# Redesigning a minibinder for a DUF3060 domain-containing protein, change by change

The target is a DUF3060 domain-containing protein from Tsukamurella, and the binder is a 63-residue minibinder.

Target sequence: MRTRALIALTTATLAAGSLAVAPVASAEVTIVGSDTTRTLSCNNDDLVVAGSDNALVLTSNCKRVRISGSDNTITLRDAGRLEIVGSGNAVTLGATPAVEISGSDNSIRCASGGKAKVRTAGIGNAISC

Starting binder sequence: NKKSKSSKNYSAKERRRMIMEIAQYLIMNGMPEEAGQLAQAAFKMGISPDEVADIAEEMVENR

The predicted pose of the binder on its target:
């Protein structure tokens, strides 16, 4: 009797408590706007920038940087991955192993380049990584 | 000598690019918080990029 009752209570307790874990992907930092100037940390997580004419100085490395929009300017030390969709965006950083760009006139400059895996589509994009 | 070429007017886009490059210089010298503070002050207060560069050089020399 005890063994059966304990097993039933144990399984019900664990299922109720653990399975409601919220998605951890909300650790991502999102900047949405236009003509903003921000200094922030992505705390080694993802950064998403959506908008136009934003200028961002990142105080940490980022796991992934995604930029969607136009004329955004971002600087940071290192990123694990850099993705840009849009036009006229500029990123200056130390290093990244992966760059993906779709659009026109985007500029990526790495201080220690040469080894990044690069995928680019569009015209006028300049990548030195 | 290099600091004496600060008499130019820059377009808004050129100014932003220069300030962000100076911020990158501080970041790569291990001063990311200072990079952000200086860049934000420059944008907010209209400090010329040439003055921002001078300030950043002093920060690195005195760190």
């Amino acid at each position: 009797m005890r063994t059966r009752a304990l097993i039933a209570l144990t399984t019900a307790t664990l299922a109720a408590g653990s399975l409601a874990v919220a998605p951890v992907a909300s650790a991502e930092v999102t900047i949405v706007g236009s003509d903003t100037t921000r200094t922030l940390s992505c705390n080694n997580d993802d950064l998403v920038v959506a908008g136009s004419d934003n200028a961002l100085v990142l105080t940490s490395n980022c796991k992934r940087v995604r930029i969607s929009g136009s004329d955004n300017t971002i600087t940071l030390r290192d990123a694990g991955r850099l993705e840009i969709v849009g036009s006229g965006n500029a990123v200056t950083l130390g290093a990244t192993p992966a760059v993906e760009i779709s659009g026109s006139d985007n500029s990526i400059r790495c201080a220690s380049g040469g080894k990044a895996k690069v995928r680019t589509a569009g015209i006028g994009n300049a990548i030195s990584c | 000598n290099k600091k004496s070429k600060s008499s130019k007017n820059y377009s808004a886009k050129e100014r932003r690019r220069m300030i962000m490059e100076i911020a990158q210089y501080l970041i790569m010298n291990g001063m990311p918080e200072e990079a952000g503070q200086l860049a934000q002050a420059a944008f907010k207060m209209g400090i010329s990029p040439d003055e921002v560069a001078d300030i950043a050089e002093e920060m690195v020399e005195n760190r």

Every structure and every verdict on binding below comes from computation; nothing here has been measured in a laboratory.

## 1. Q24L

Gln24, on the binder's helix 1, becomes leucine. With Q24L installed, the binder is predicted to prove an equivalent binder to the template, which here is the starting design. In the template, the Gln24 side chain hydrogen-bonds to the target's Thr75 and to the backbone of Leu76, and it also rests against Thr92 and Leu93. Leu24 gives up both hydrogen bonds and keeps the contacts with Thr92 and Leu93. A likely reading is that greasy contact with Leu93 offsets the lost polar bonds. The template stays as it was.

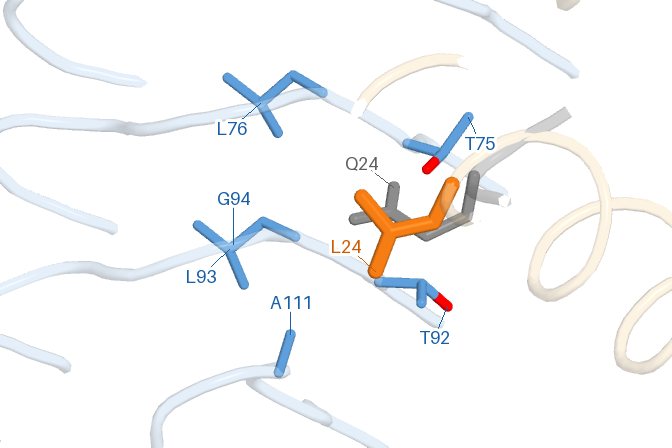
Close-up of Q24L, with the old side chain in gray, the new one in orange and the target's residues, among them Thr75, Leu76, Thr92 and Leu93, in blue. Each close-up shows one of several predicted models, with close polar atoms joined by dashes; the description keeps to bonds found in a majority of the models.

## 2. M28F

Met28, further along helix 1, becomes phenylalanine. Predicted affinity after M28F stands far below that of the template. Met28 lies against two loop residues of the target, Arg77 and Gly94. With phenylalanine there, the model no longer settles on a dependable placement for the binder, so there are no new contacts to read. Phenylalanine is a bulkier, more rigid side chain than methionine, and this part of the site may have no room for its ring. The mutant is dropped and the template is unchanged.

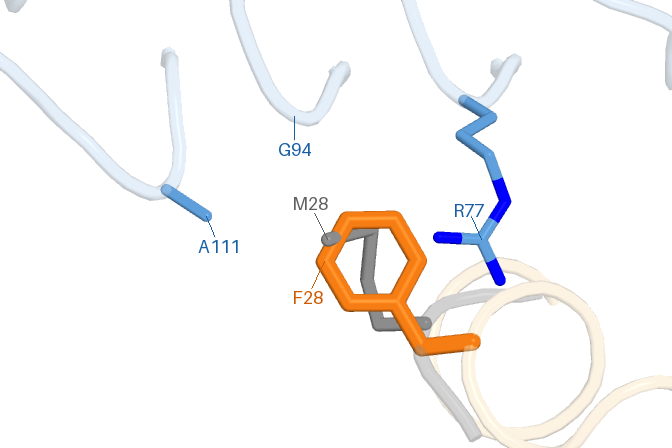
Close-up of M28F near the target's Arg77, Gly94 and Ala111.

## 3. R16K/A23S

Two helix 1 residues change together: Arg16 to lysine and Ala23 to serine. Binding to the target is what is examined for the R16K/A23S mutant, and the predicted result is a large loss relative to the template. Arg16 is a busy residue in the template. It forms a salt bridge with the target's Asp53, hydrogen-bonds to Thr73 and to the backbone of Asp71, and rests against Ala55 and Thr73. Lys16 does no more than graze Asp53.

Position 23 has only marginal contact with Val57 and Thr75, before and after. Elsewhere, the binder's Glu33 loses its contact with Thr59. Lysine keeps the positive charge but has fewer polar groups to share among partners, which may be part of the cost. With two changes made at once, the blame cannot be assigned. The template stands.

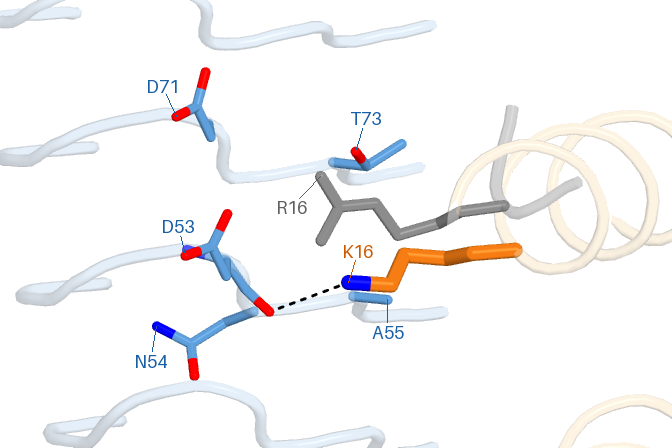
Close-up of R16K near the target's Asp53, Ala55, Asp71 and Thr73.

## 4. Q24E

Position 24 changes again, this time from glutamine to glutamate. With Q24E installed, the binder is predicted to prove a far inferior binder. The template's Gln24 has its two hydrogen bonds, to Thr75 and the Leu76 backbone, and its contacts with Thr92 and Leu93. The glutamate mutant gives no placement reliable enough to compare. The two side chains are almost the same size, so charge is the obvious difference: a negative charge is probably costly beside Leu93, where neutral glutamine and leucine are both accepted. The template is kept.

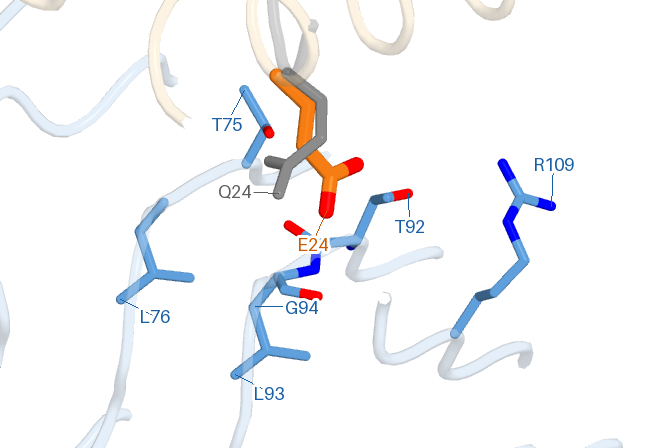
Close-up of Q24E, laid onto the earlier design's pose, near the target's Thr75, Leu76, Thr92 and Leu93.

## 5. M20E/Q24W

On helix 1, Met20 becomes glutamate and Gln24 becomes tryptophan. Predicted affinity after M20E/Q24W stands far below that of the template. Met20 has the broadest set of contacts in the template, touching the target's Ala55, Leu56, Val57, Thr73, Ile74 and Thr75, all in strands. Gln24 sits a helical turn along, by Thr92 and Leu93. The mutant has no trustworthy docked position. Placing a charged glutamate among so many nonpolar neighbors is a plausible cause, but the large tryptophan could also contribute, and the pair is never separated. The template does not change.

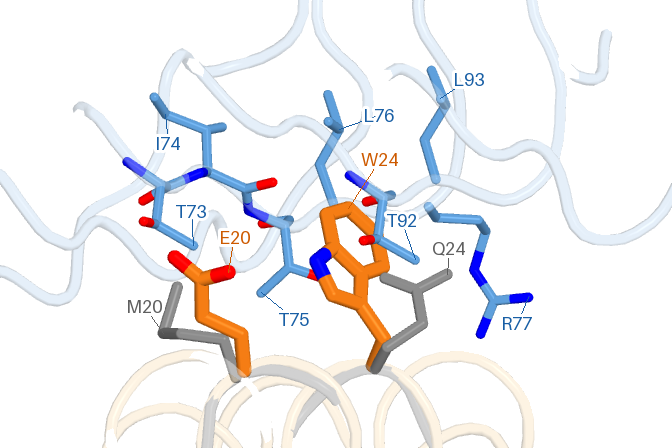
Close-up of M20E and Q24W, laid onto the earlier design's pose, near the target's Ile74, Thr75, Thr92 and Leu93.

## 6. Q24L/A39V

Q24L returns, now joined by a change on helix 2, Ala39 to valine. Binding to the target is what is examined for the Q24L/A39V mutant, and the predicted result is a gain over the template. Leu24 lies against Thr75, Thr92 and Leu93. Ala39 only brushes the target's Val57, while the larger Val39 makes proper contact with it.

Other contacts shift too. Met20 gains a hydrogen bond from its own backbone to Thr75, Glu21 now touches Thr92, and Gly36 loses its backbone hydrogen bond to Thr39. Q24L alone is predicted to be neutral, so the gain probably depends on A39V, perhaps through the added nonpolar contact with Val57. A39V is not tested alone, however. This mutant becomes the new template.

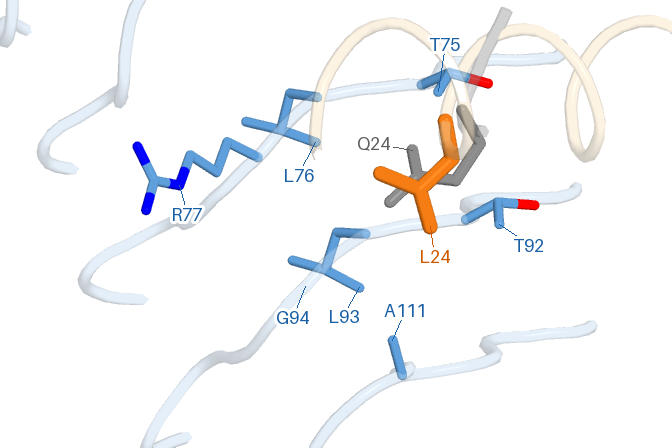
Close-up of Q24L, from the double mutant, near the target's Thr75, Thr92 and Leu93.

## 7. L24A/E33H

Leu24 is cut back to alanine, and Glu33 on helix 2 becomes histidine. With L24A/E33H installed, the binder is predicted to prove an inferior binder. The template's Leu24 reaches the target's Thr75, Thr92 and Leu93; Ala24 keeps only Thr92. At position 33, glutamate and histidine alike make slight contact with Thr59. The simplest inference is that alanine is too small to fill the space that leucine occupies, though E33H could have some share in the loss. The template is retained.

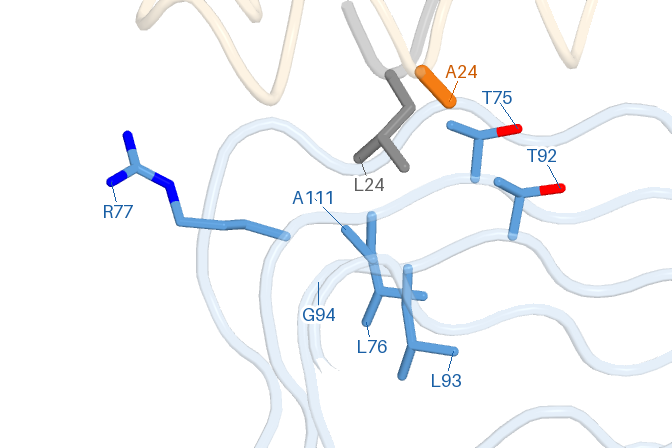
Close-up of L24A near the target's Thr75, Thr92 and Leu93.

## 8. S11T/P49I

Ser11, in a loop of the binder, becomes threonine, and Pro49, on helix 3, becomes isoleucine. Predicted affinity after S11T/P49I stands about level with that of the template. Neither position has a lasting contact with the target, before or after. The one recorded difference lies elsewhere: Met20 loses the backbone hydrogen bond to Thr75. Since the prediction hardly moves, that bond does not seem decisive on its own. The template stays in place.

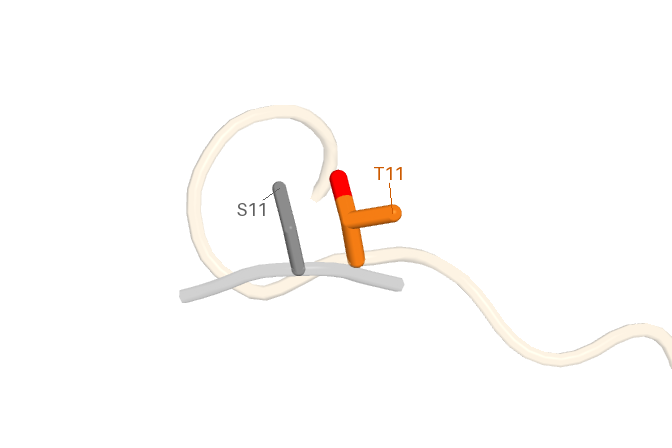
Close-up of S11T, with no target residue close enough to be drawn.

## 9. P32Q

Pro32, on helix 2, becomes glutamine. Binding to the target is what is examined for the P32Q mutant, and the predicted result is a large loss relative to the template. Pro32 sits against the target's Thr59, a loop residue, and Gln32 sits against it too. Met20's backbone hydrogen bond to Thr75 disappears, but the previous mutant lost the same bond with little predicted effect. The contacts therefore do not explain the size of this drop. The template carries on unaltered.

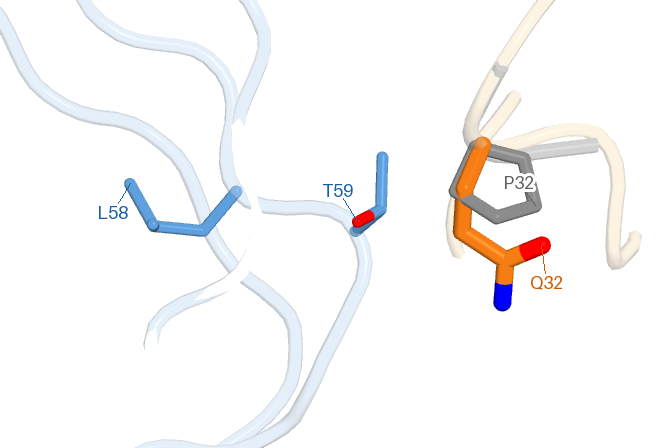
Close-up of P32Q near the target's Leu58 and Thr59.

## 10. I27V

Ile27, on helix 1, becomes valine, which is smaller by one carbon. With I27V installed, the binder is predicted to prove a superior binder. Ile27 touches the target's Thr75, Leu76 and Arg77, whereas Val27 keeps only Arg77. The mutant does better in prediction with fewer contacts, so the contact list offers no reason for the gain. What can be said is that a smaller nonpolar side chain is accepted here. I27V joins the template.

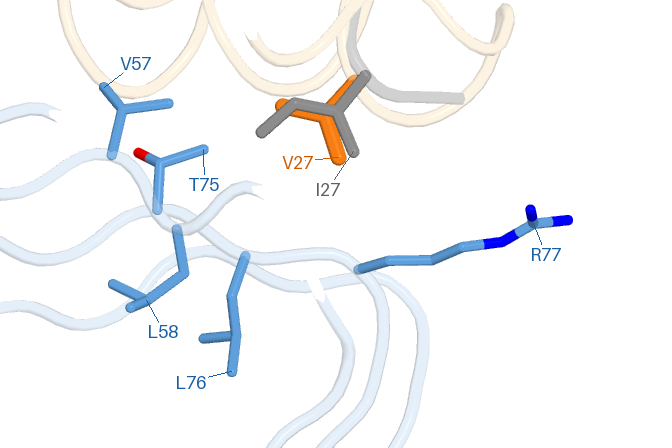
Close-up of I27V near the target's Thr75, Leu76 and Arg77.

## 11. R16A/R17Y

Two neighboring arginines on helix 1 change: Arg16 to alanine and Arg17 to tyrosine. Predicted affinity after R16A/R17Y stands far below that of the template. In the template, Arg16 forms a salt bridge with the target's Asp53, and Arg17 lies against Ala90. The mutant yields no placement firm enough to interpret. Both changes remove a positive charge, and alanine cannot pair with Asp53, which is a reasonable explanation. How much each change contributes remains open. The template is left alone.

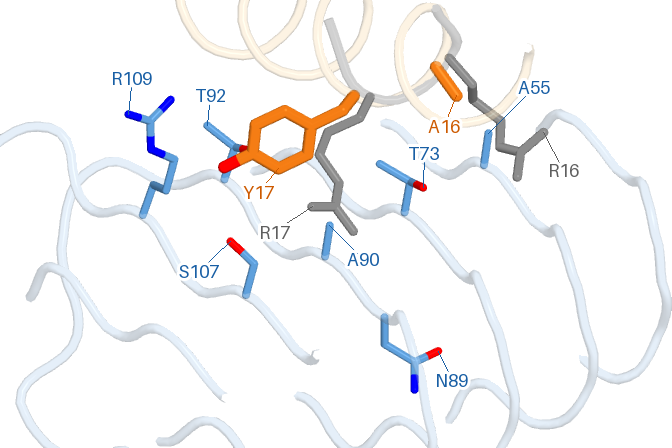
Close-up of R16A and R17Y, laid onto the earlier design's pose, near the target's Ala55, Thr73, Ala90 and Arg109.

## 12. R16K/Q37R

Arg16 becomes lysine again, this time alongside Gln37 to arginine on helix 2. Binding to the target is what is examined for the R16K/Q37R mutant, and the predicted result is near parity with the template. Arg16's salt bridge with Asp53 gives way to a hydrogen bond from the Lys16 side chain to the Asp53 backbone. Position 37 skims Thr39 either way.

Lysine retains the positive charge, which may be why it is tolerated here. The earlier R16K/A23S mutant fared far worse in prediction, but it had a different partner change and an older template, so lysine's value stays uncertain. The template remains the same.

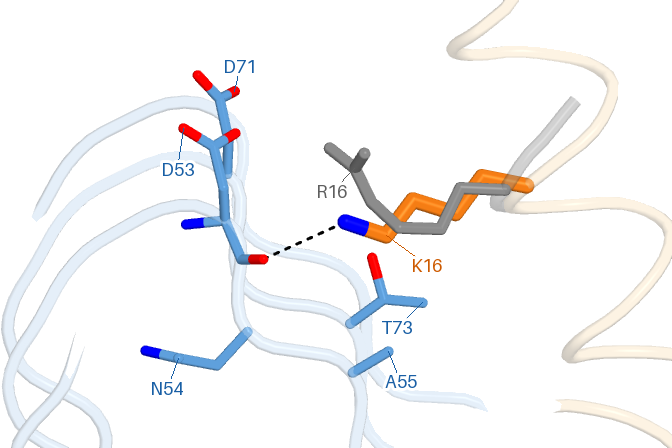
Close-up of R16K near the target's Asp53, Asn54, Asp71 and Thr73.

## 13. Y25I/A41Y

Tyr25 on helix 1 becomes isoleucine, and Ala41 on helix 2 becomes tyrosine. With Y25I/A41Y installed, the binder is predicted to prove a superior binder. Neither residue has a stable contact with the target, before or after. The only gain at the interface is indirect, as Val27 now touches Leu76. That is a thin basis for an explanation, and the two changes are not separated, so the cause stays unknown. Both are carried forward in the new template.

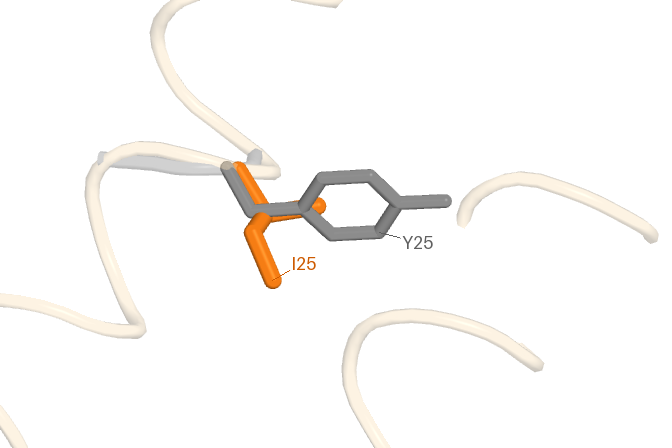
Close-up of Y25I, with no target residue close enough to be drawn.

## 14. R17E/V39A

Arg17 on helix 1 becomes glutamate, and Val39 on helix 2 goes back to alanine. Predicted affinity after R17E/V39A stands far below that of the template. Glu17 still lies against the target's Ala90, as Arg17 does. Val39 lightly touches Thr37 and Val57, and Ala39 keeps only the faint touch on Val57.

Elsewhere, Arg16 loses its side-chain hydrogen bond to the Asp53 backbone and Val27 loses Leu76, while Gln40 gains contact with Thr37. Reversing the charge at position 17 is a plausible source of trouble, but the loss of valine at 39 cannot be ruled out. The template holds.

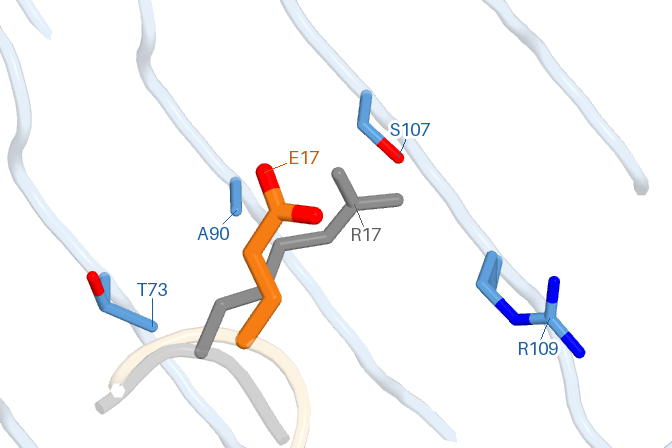
Close-up of R17E near the target's Thr73, Ala90, Ser107 and Arg109.

## 15. A23L/L24F

Adjacent helix 1 residues both grow: Ala23 to leucine and Leu24 to phenylalanine. Binding to the target is what is examined for the A23L/L24F mutant, and the predicted result is a loss relative to the template. Phe24 keeps Leu24's contacts with Thr75, Thr92 and Leu93 and adds Gly94 and Ala111. Leu23 has weak contact with Val57 and Thr75, where Ala23 has it with Thr75 alone.

On helix 2, Val39 now rests on Thr37, and the Gln40 side chain hydrogen-bonds to Thr37's backbone. In exchange, Arg16 loses its hydrogen bond to the Asp53 backbone and Glu21 loses Thr92. The extra bulk may displace those contacts, though which residue is responsible is unclear. The template is not replaced.

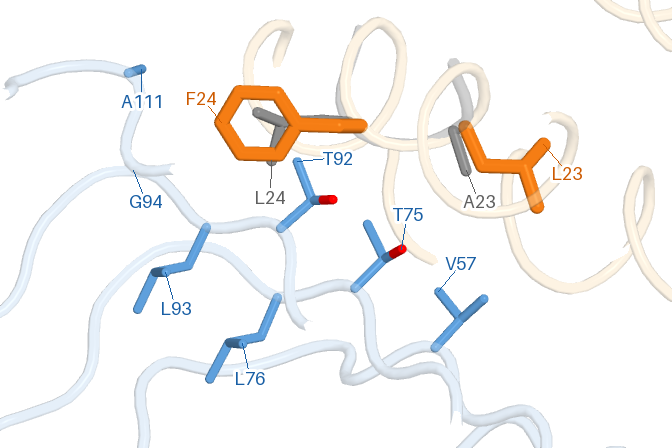
Close-up of A23L and L24F near the target's Thr75, Thr92, Leu93, Gly94 and Ala111.

## 16. R16I/L24Q

Arg16 becomes isoleucine, and Leu24 returns to the original glutamine. With R16I/L24Q installed, the binder is predicted to prove a far inferior binder. The template's Arg16 touches Asp53 and hydrogen-bonds through its side chain to the backbones of Asp53 and Asn54. Ile16 merely grazes Thr73.

Gln24 keeps leucine's contacts with Thr75, Thr92 and Leu93 and adds a side-chain hydrogen bond to the Leu76 backbone, while Glu21 loses Thr92. Since glutamine and leucine were predicted to be level when compared alone in the starting design, the missing charge at position 16 is the likelier cause, though this pair does not prove it. The template is unchanged.

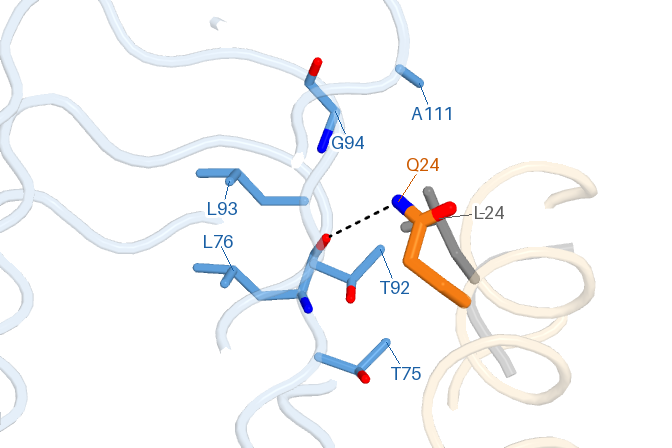
Close-up of L24Q near the target's Thr75, Leu76, Thr92 and Leu93.

## The best design

The best design is the template that emerged from Y25I/A41Y. It carries Q24L, A39V, I27V, Y25I and A41Y, and it is predicted to bind far better than the starting design.

Final binder sequence: NKKSKSSKNYSAKERRRMIMEIALILVMNGMPEEAGQLVQYAFKMGISPDEVADIAEEMVENR

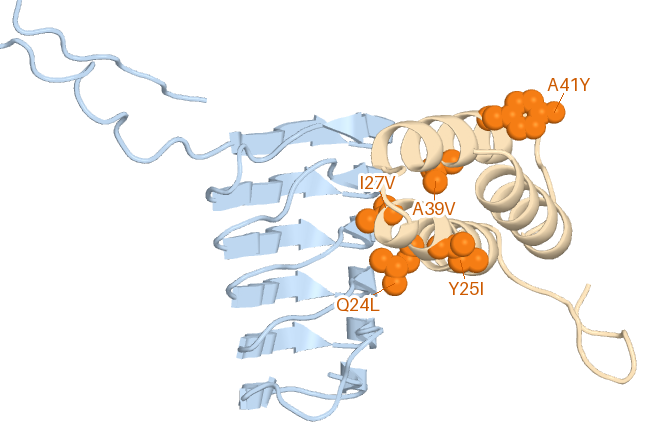
The whole final complex, with the target in pale blue, the binder in pale orange and the side chains that differ from the start as orange spheres.

## What this target wants from a binder

The predictions favor a helix 1 that is nonpolar along its middle and positively charged toward its start. Position 20 carries the center of the interface, where methionine covers Ala55, Leu56, Val57, Thr73 and Ile74; a charge there is best avoided, though glutamate was tried only alongside another change. Position 24 suits a medium-sized neutral side chain. Leucine and glutamine both serve, glutamate is strongly disfavored, and alanine and the large aromatics appear only in losing pairs. Position 27 accepts valine, and position 28 favors methionine over phenylalanine.

Position 16 faces Asp53 and calls for a positive charge. Arginine is the safer choice, lysine has a mixed record, and both uncharged replacements came in mutants with large predicted losses. Arginine also looks worth keeping at 17, although neither replacement was tested alone. In the final model, Lys13 and Glu21 add salt bridges with Asp71 and Arg109, but neither was varied.

On helix 2, the predictions favor proline at 32, for reasons the contacts do not show, and lend some support to valine at 39. Finally, more contact is not always better: I27V gained in prediction while touching less of the target, and A23L/L24F lost while touching more of it at the changed positions.